# Mutating a minibinder against RegX3

The target is sensory transduction protein RegX3 from Bordetella pertussis.

Target sequence: MPPKEFELAQLFFRNVGRLISRDVLAESVWNREIPATSRTLDTHLSNIRQKLQLRPQNGVRLSSSYALGYRLELVSDPQPQGDDAKDD

Starting minibinder: MSPEEIQRAGLREVFEAGARFSSPSSAEEIREELERLLRRYERLRREAAGDPRLSESLRKVITNARAFIRFVEAAAAQ

The two are predicted to dock like this:
């Protein structure tokens, strides 16, 4: 696991349910600003989502919004296990 | 406690253990904590045979605990 993915995941674990802005994530993990056009943060978050299986079917979601930030949250989604699982 | 409440409490336990994982040097301690939690929820799920809602809620906790154990192990291997 790359060190940045570990640091990002830990930040979300410590802030379950809280919205964290892109600026806060960049400063906390990289100790600097990240260009608005950079896909580095989104790539790491996608990898974290995949590796930790953060999907509504498993009772959790890592939400993302370019304009607002990111949130790890516990969800009560009664979706059964299956191929037709979806996000809204 | 409802299946939904059990699920939420179990997931909270998993993420709280993850939140205490502050460095590779703590990996073994956190892994052991997650394994104890996993074994407890696996036993509860076996006891919940015949209650599909509760069994599914417990599966979600178990799935997350297993994923976090792999995450902790991967971080320790760096």
């Amino acid at each position: 696991m790359p060190p940045k993915e570990f640091e990002l995941a830990q930040l979300f674990f410590r802030n379950v349910g809280r919205l964290i802005s892109r600026d806060v994530l960049a400063e906390s993990v990289w100790n600097r600003e990240i260009p608005a056009t950079s896909r580095t943060l989104d790539t790491h978050l996608s990898n974290i989502r995949q590796k930790l299986q953060l999907r509504p079917q498993n009772g959790v979601r890592l939400s993302s919004s370019y304009a607002l930030g990111y949130r790890l949250e516990l969800v009560s989604d009664p979706q059964p296990q299956g191929d037709d699982a979806k996000d809204d | 406690m409802s299946p939904e409440e059990i699920q939420r409490a179990g997931l909270r336990e998993v993420f709280e253990a993850g939140a205490r994982f502050s460095s590779p040097s703590s990996a073994e301690e956190i892994r052991e904590e997650l394994e104890r939690l996993l074994r407890r929820y696996e036993r509860l799920r076996r006891e919940a045979a015949g209650d599909p809602r509760l069994s599914e809620s417990l599966r979600k906790v178990i799935t997350n605990a297993r994923a976090f154990i792999r995450f902790v192990e991967a971080a320790a291997a760096q």

All structures and binding effects here are computed, and only experiments could confirm them.

## 1. S22L and F71I

The first candidate changes the binder with S22L and F71I, and predicted affinity falls sharply. Loop residue S22 only grazes the target, whereas F71, in helix 3, nestles among target M1, F6, A9 and L52. Isoleucine may fill that largely hydrophobic site poorly, but the model finds no reliable placement to show which mutation matters.

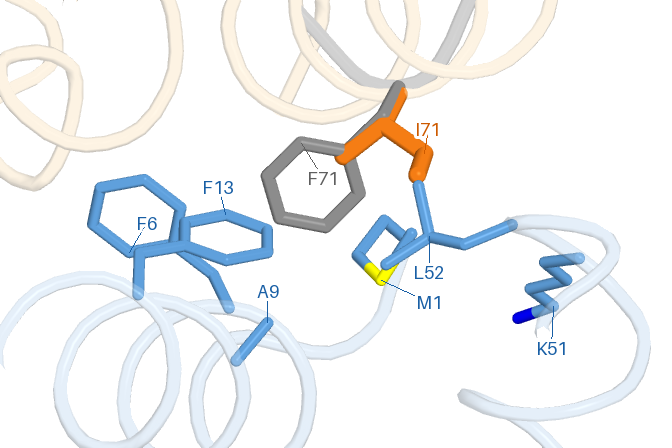
F71I laid onto the earlier pose near target F6, A9 and L52, with the old side chain gray, the new one orange and target residues blue. In every panel, a dashed line is a polar contact in that particular model; the text goes by what most predictions agree on, which may be fewer bonds.

## 2. A19T and A74E

With A19T and A74E, predicted affinity holds about level. In helix 1, T19 keeps alanine's contacts with target F13 and R14 and adds a backbone hydrogen bond to R14. E74, in helix 3, only brushes target K51, so the opposite charges seem to offer little. The starting design remains the running best.

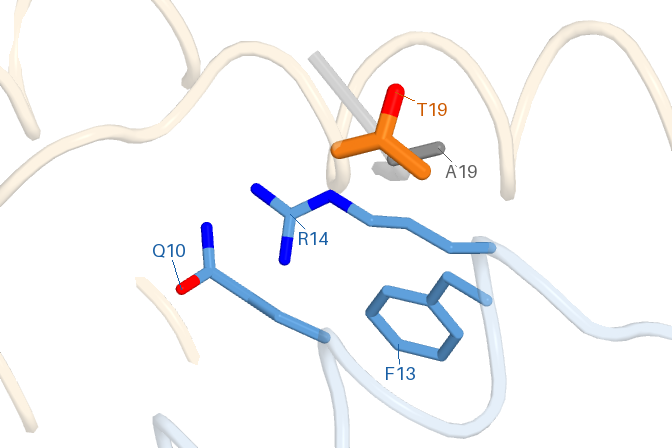
A19T beside target Q10, F13 and R14.

## 3. L11Y and F15K

Combining L11Y and F15K in helix 1 makes the candidate less likely to bind, by the model. Y11 keeps target L74 but loses G59. F15 lies against target F13, V16, V60 and L74, a nonpolar patch that the charged K15 abandons, plausibly because burying a charge is costly. The binder shifts, and its R59 loses hydrogen bonds to target Q57 and N58.

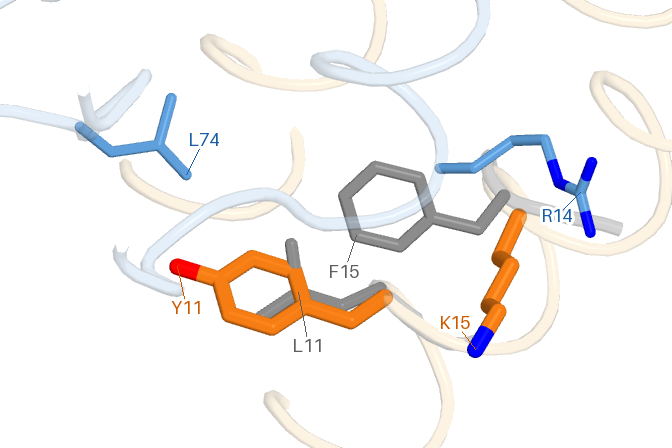
F15K and L11Y near target R14 and L74, with the old binder laid onto the new pose.

## 4. G18L and S22L

The predicted effect of G18L with S22L is negative. L18, in helix 1, rests against target F13, which glycine hardly reaches, while L22 merely skims target Q10 and R14. The added contact does not explain the loss, though leaving a greasy leucine exposed on the loop could contribute.

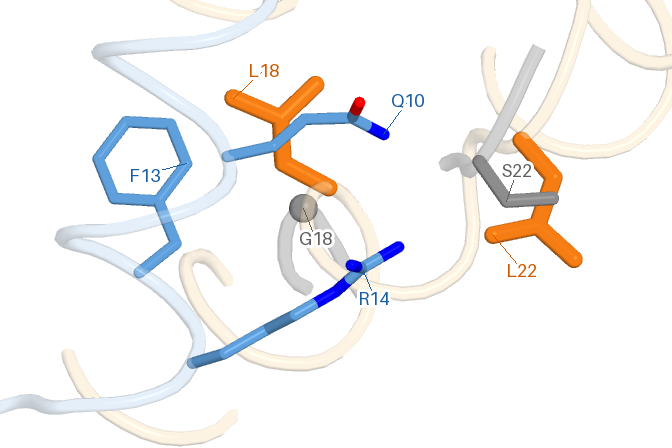
G18L and S22L with target Q10, F13 and R14.

## 5. F21L and N64Q

F21L and N64Q leave predicted affinity essentially unchanged. Loop residue L21 preserves the contact with target F6 and the backbone hydrogen bond to Q10. In helix 3, the longer Q64 trades a hydrogen bond to the target's N58 backbone for bonds to the L52 and Q53 backbone, and touches V60. The exchange appears even and is not kept.

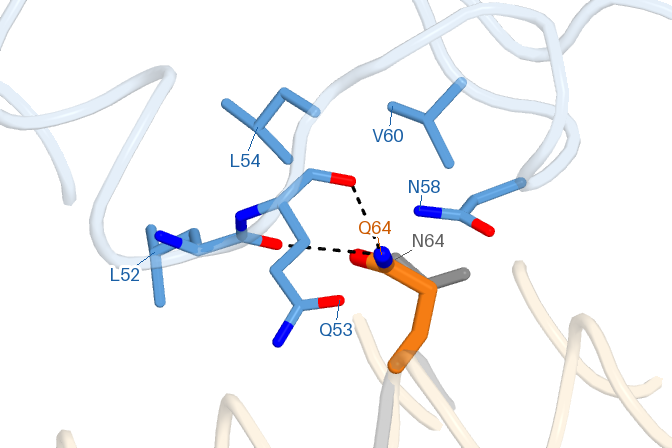
N64Q among target L52, Q53, N58 and V60.

## 6. L11G and R12M

A candidate carrying L11G and R12M is expected to be a much weaker binder. No dependable complex emerges. Glycine removes the side chain that meets target G59 and L74 and may also loosen helix 1. R12 has only a glancing contact with L74, making L11G the likelier cause, though it is not tested alone.

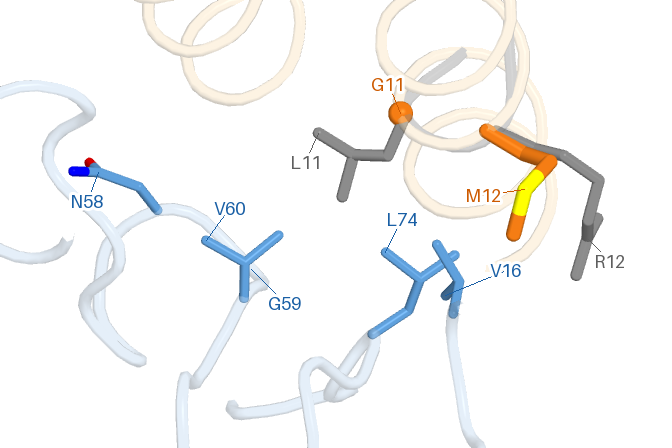
L11G and R12M laid onto the earlier pose near target G59, V60 and L74.

## 7. L11I

With L11I alone, predicted affinity rises. Isoleucine retains target G59 and L74 and also reaches V60, suggesting that its earlier branch point suits this strand surface. Elsewhere, binder R12 settles against target L74, and binder F71 against target K51. This candidate becomes the running best.

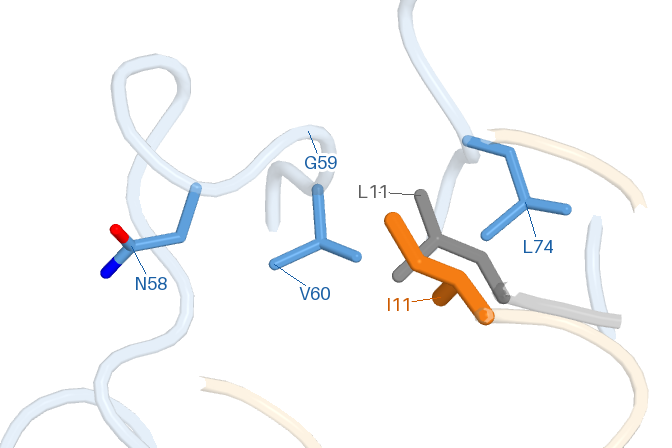
L11I beside target G59, V60 and L74.

## 8. I11R and T63Y

Introducing I11R and T63Y has a strongly negative predicted effect. Arginine brings a charge to the site lined by target G59, V60 and L74, while tyrosine adds a large ring where T63, in helix 3, meets target N58. Either could disrupt the fit, and the modelled placement is too uncertain to distinguish them.

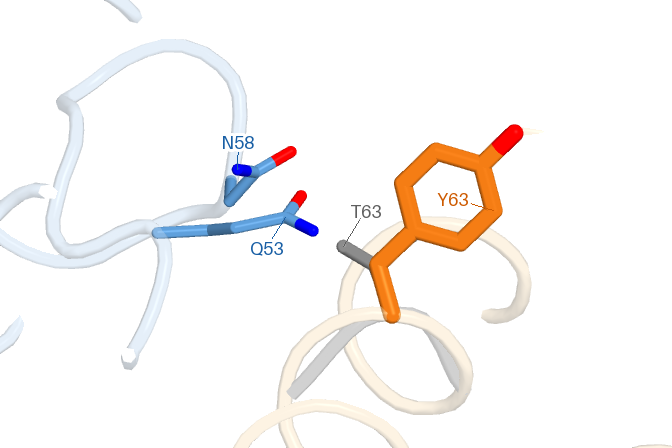
T63Y laid onto the earlier pose near target Q53 and N58.

## 9. T63S and Q78M

Predicted affinity is lower with T63S and Q78M. Serine hydrogen-bonds to target N58 but, lacking threonine's methyl group, loses the snug contact with it. At the binder's C-terminus, M78 gives up glutamine's contact and hydrogen bond with target M1 and lies against P3. Either loss could be responsible.

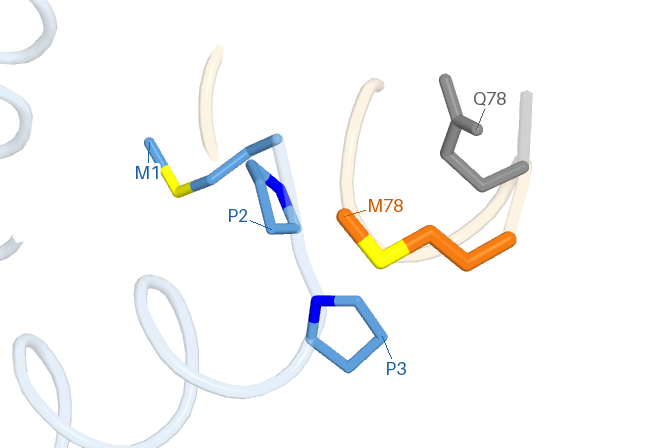
Q78M near target M1, P2 and P3.

## 10. A75V

A75V makes no clear difference to predicted affinity. Near the end of helix 3, valine leans on target F6, which alanine scarcely touches. Meanwhile binder A19 loses contact with target R14, perhaps offsetting the gain. The running best keeps A75.

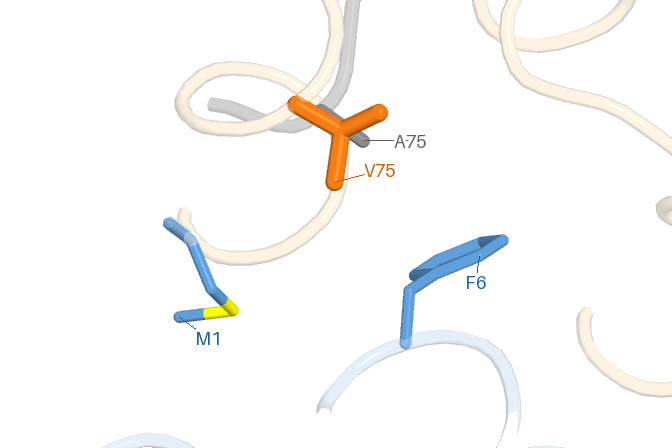
A75V beside target M1 and F6.

## 11. I11W and F21P

By the model, I11W with F21P makes binding far less likely. Tryptophan may be too bulky for the space I11 occupies by target G59, V60 and L74. Proline restricts the loop and lacks an amide hydrogen, which could disturb residue 21's backbone bond to target Q10. Without a credible pose, both explanations remain tentative.

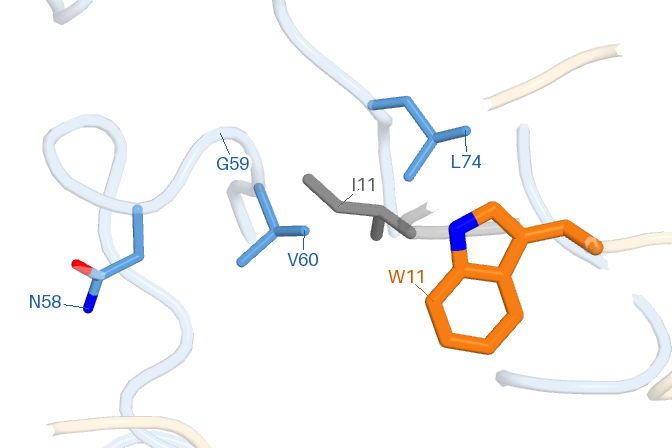
I11W laid onto the earlier pose near target G59, V60 and L74.

## 12. Q7P and Q78F

Predicted affinity falls when Q7P is paired with Q78F. Each glutamine hydrogen-bonds to the target's backbone, Q7 at V75 and Q78 at M1. P7 makes no lasting contact and may strain helix 1, while F78 moves to target P3. Neither new side chain can replace the lost polar bonds.

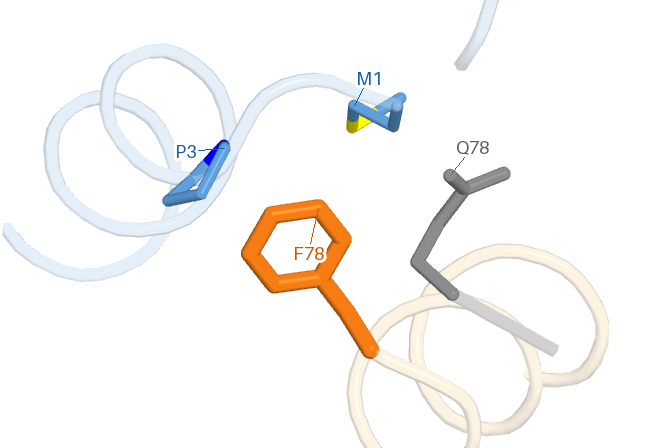
Q78F with target M1 and P3.

## 13. R8P

R8P alone makes predicted affinity far lower. R8 rests against target L74 in the running best, and the mutant has no convincing bound pose. Beyond removing that side chain, proline probably breaks the backbone hydrogen bonding of helix 1, which presents neighbors such as I11 to the target.

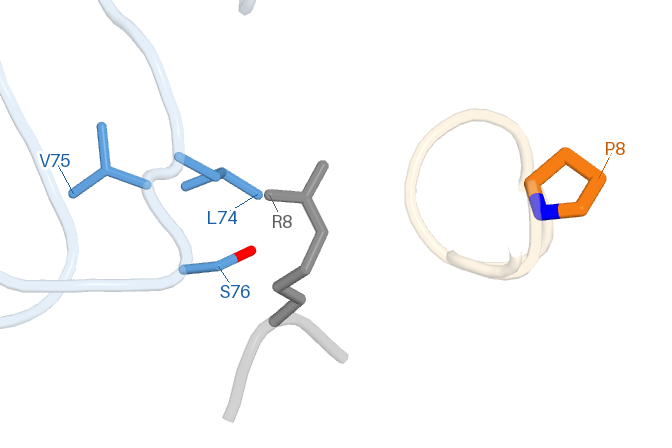
R8P laid onto the earlier pose near target L74, V75 and S76.

## 14. G18E and S22T

The G18E and S22T candidate is expected to be a weaker binder. E18 reaches target F13, an unfavorable neighbor for a negative charge, and T22 stays peripheral. The binder shifts: I11 loses target G59 and V60, and Q7 loses its bond to target V75. Those losses may outweigh the new contacts.

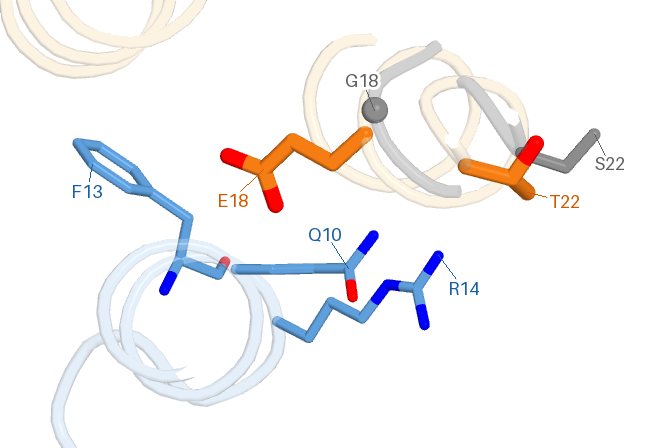
G18E and S22T near target Q10, F13 and R14, with the old binder laid onto the new pose.

## 15. I11L and F71L

Together, I11L and F71L send predicted affinity steeply down. L11 keeps isoleucine's partners, although it undoes the gain of candidate 7. L71 still meets target M1, F6 and L52 but loses A9 and K51, and binder F15 and T63 also shed contacts. Alongside candidate 1, this suggests that position 71 needs its broad aromatic ring.

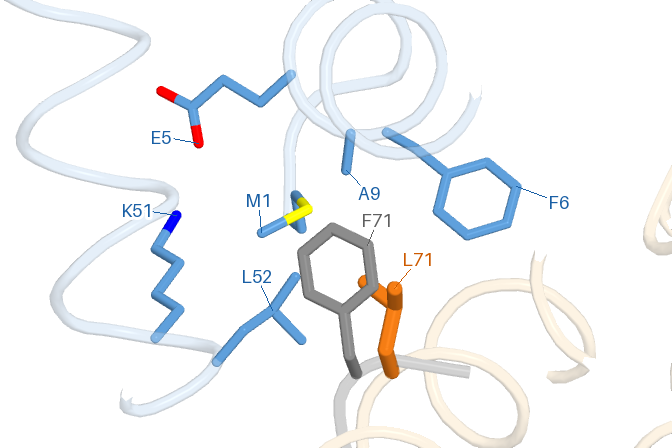
F71L among target M1, F6, A9, K51 and L52.

## 16. F15H and A19G

For F15H with A19G, the predicted effect is heavily negative. Histidine puts a polar ring where F15 meets target F13, V60, L72 and L74. Glycine removes the methyl group touching target F13 and R14 and makes helix 1 more flexible. Both could contribute, but no trustworthy pose is available to check.

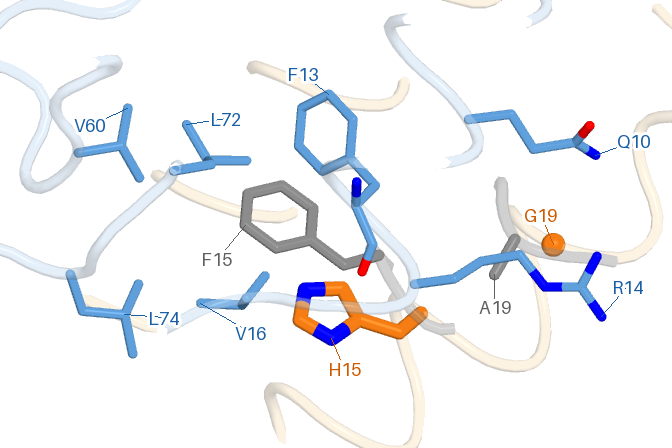
F15H and A19G with target F13, R14, V60, L72 and L74.

## 17. Q78M

On its own, Q78M leaves predicted affinity about where it was, and it is not adopted. Methionine loses the hydrogen bond to target M1 but lies along M1 and P2. That bond therefore seems dispensable, pointing to T63S as the likelier liability in candidate 9, although M78 sits differently there.

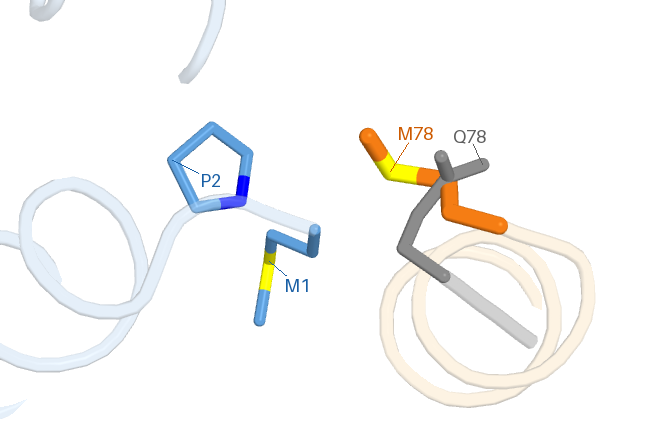
Q78M beside target M1 and P2, with the old binder laid onto the new pose.

## 18. F15I and F21M

Predicted affinity is higher with F15I and F21M. The smaller I15 keeps target F13 and gains V16, while releasing V60, L72 and L74. Flexible M21 retains the backbone bond to target Q10 and adds contact with F6. Binder F71 gains target F13 but loses K51, and I11 loses target V60.

A better fit around target F6 and F13 may explain the gain, though neither mutation can claim it alone. Both enter the running best.

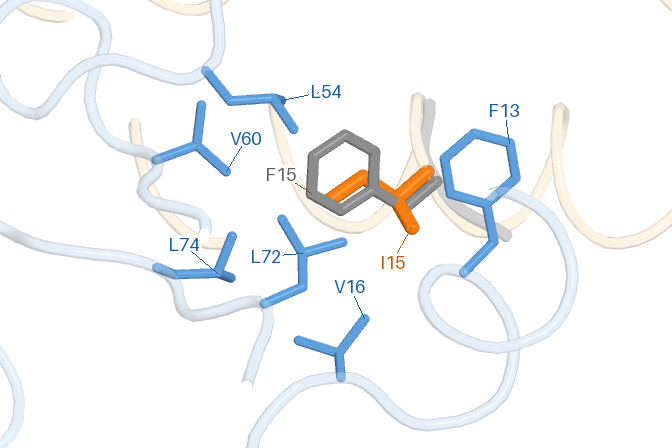
F15I among target F13, V16, V60, L72 and L74.

## 19. G18V and I30T

Adding G18V and I30T yields a candidate that is expected to be a stronger binder. V18 keeps the backbone hydrogen bond to target Q10 and adds nonpolar contact with F13, while binder M21 gains a backbone bond to target R14. T30, in helix 2, stays clear of the target, as I30 does.

Valine is the more obvious contributor, but an indirect effect of T30 remains possible. L18 and E18 also reached F13 in candidates with lower predicted affinity, so that contact alone is not enough. This pair joins the running best.

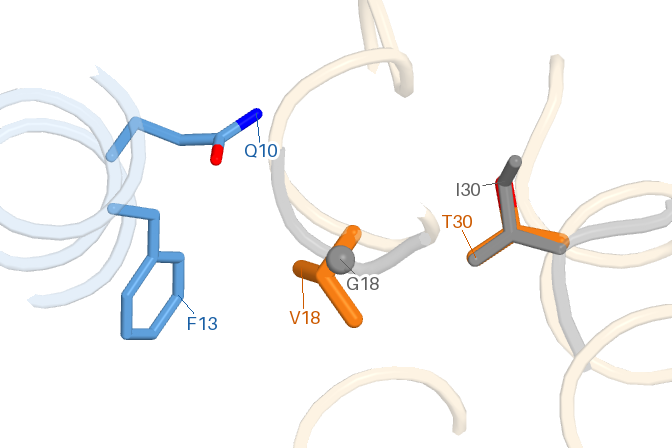
G18V and I30T, shown with target Q10 and F13.

## What this target wants from a binder

The best design overall carries L11I, F15I, G18V, F21M and I30T. Its predicted affinity is far higher than that of the starting design, and its interface is modelled with confidence.

Final sequence: MSPEEIQRAGIREVIEAVARMSSPSSAEETREELERLLRRYERLRREAAGDPRLSESLRKVITNARAFIRFVEAAAAQ

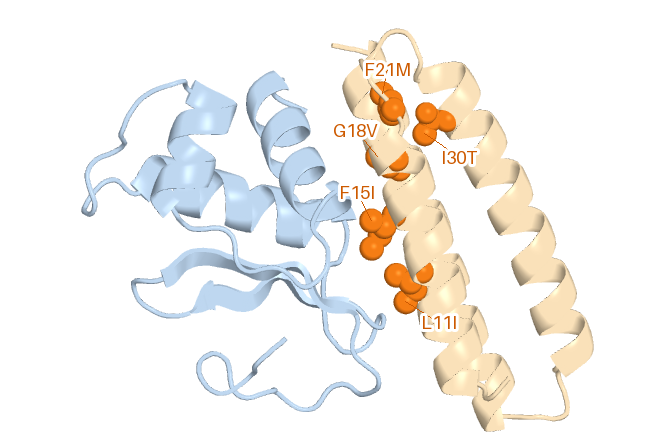
The final complex, with the target pale blue, the binder pale orange and side chains that differ from the start as orange spheres.

The predictions favor compact hydrophobic side chains along binder helix 1: I11 against target G59 and L74, I15 against F13 and V16, and V18 and A19 beside F13. In the following loop, nonpolar M21 covers target F6, while backbone hydrogen bonds secure this region to target Q10 and R14.

On helix 3, they favor keeping aromatic F71 among target M1, F6, A9, F13 and L52, with F68 alongside. Polar binder residues line the edges: R59, T63 and N64 at the target's Q57–N58 loop, and Q7 at target V75. Extra contacts from binder positions 74, 75 and 78 bring no clear predicted benefit.

Proline within helix 1 is best avoided. Evidence from paired mutations also argues against glycine, charge or large rings at 11, polar side chains at 15, and aliphatic replacements for F71.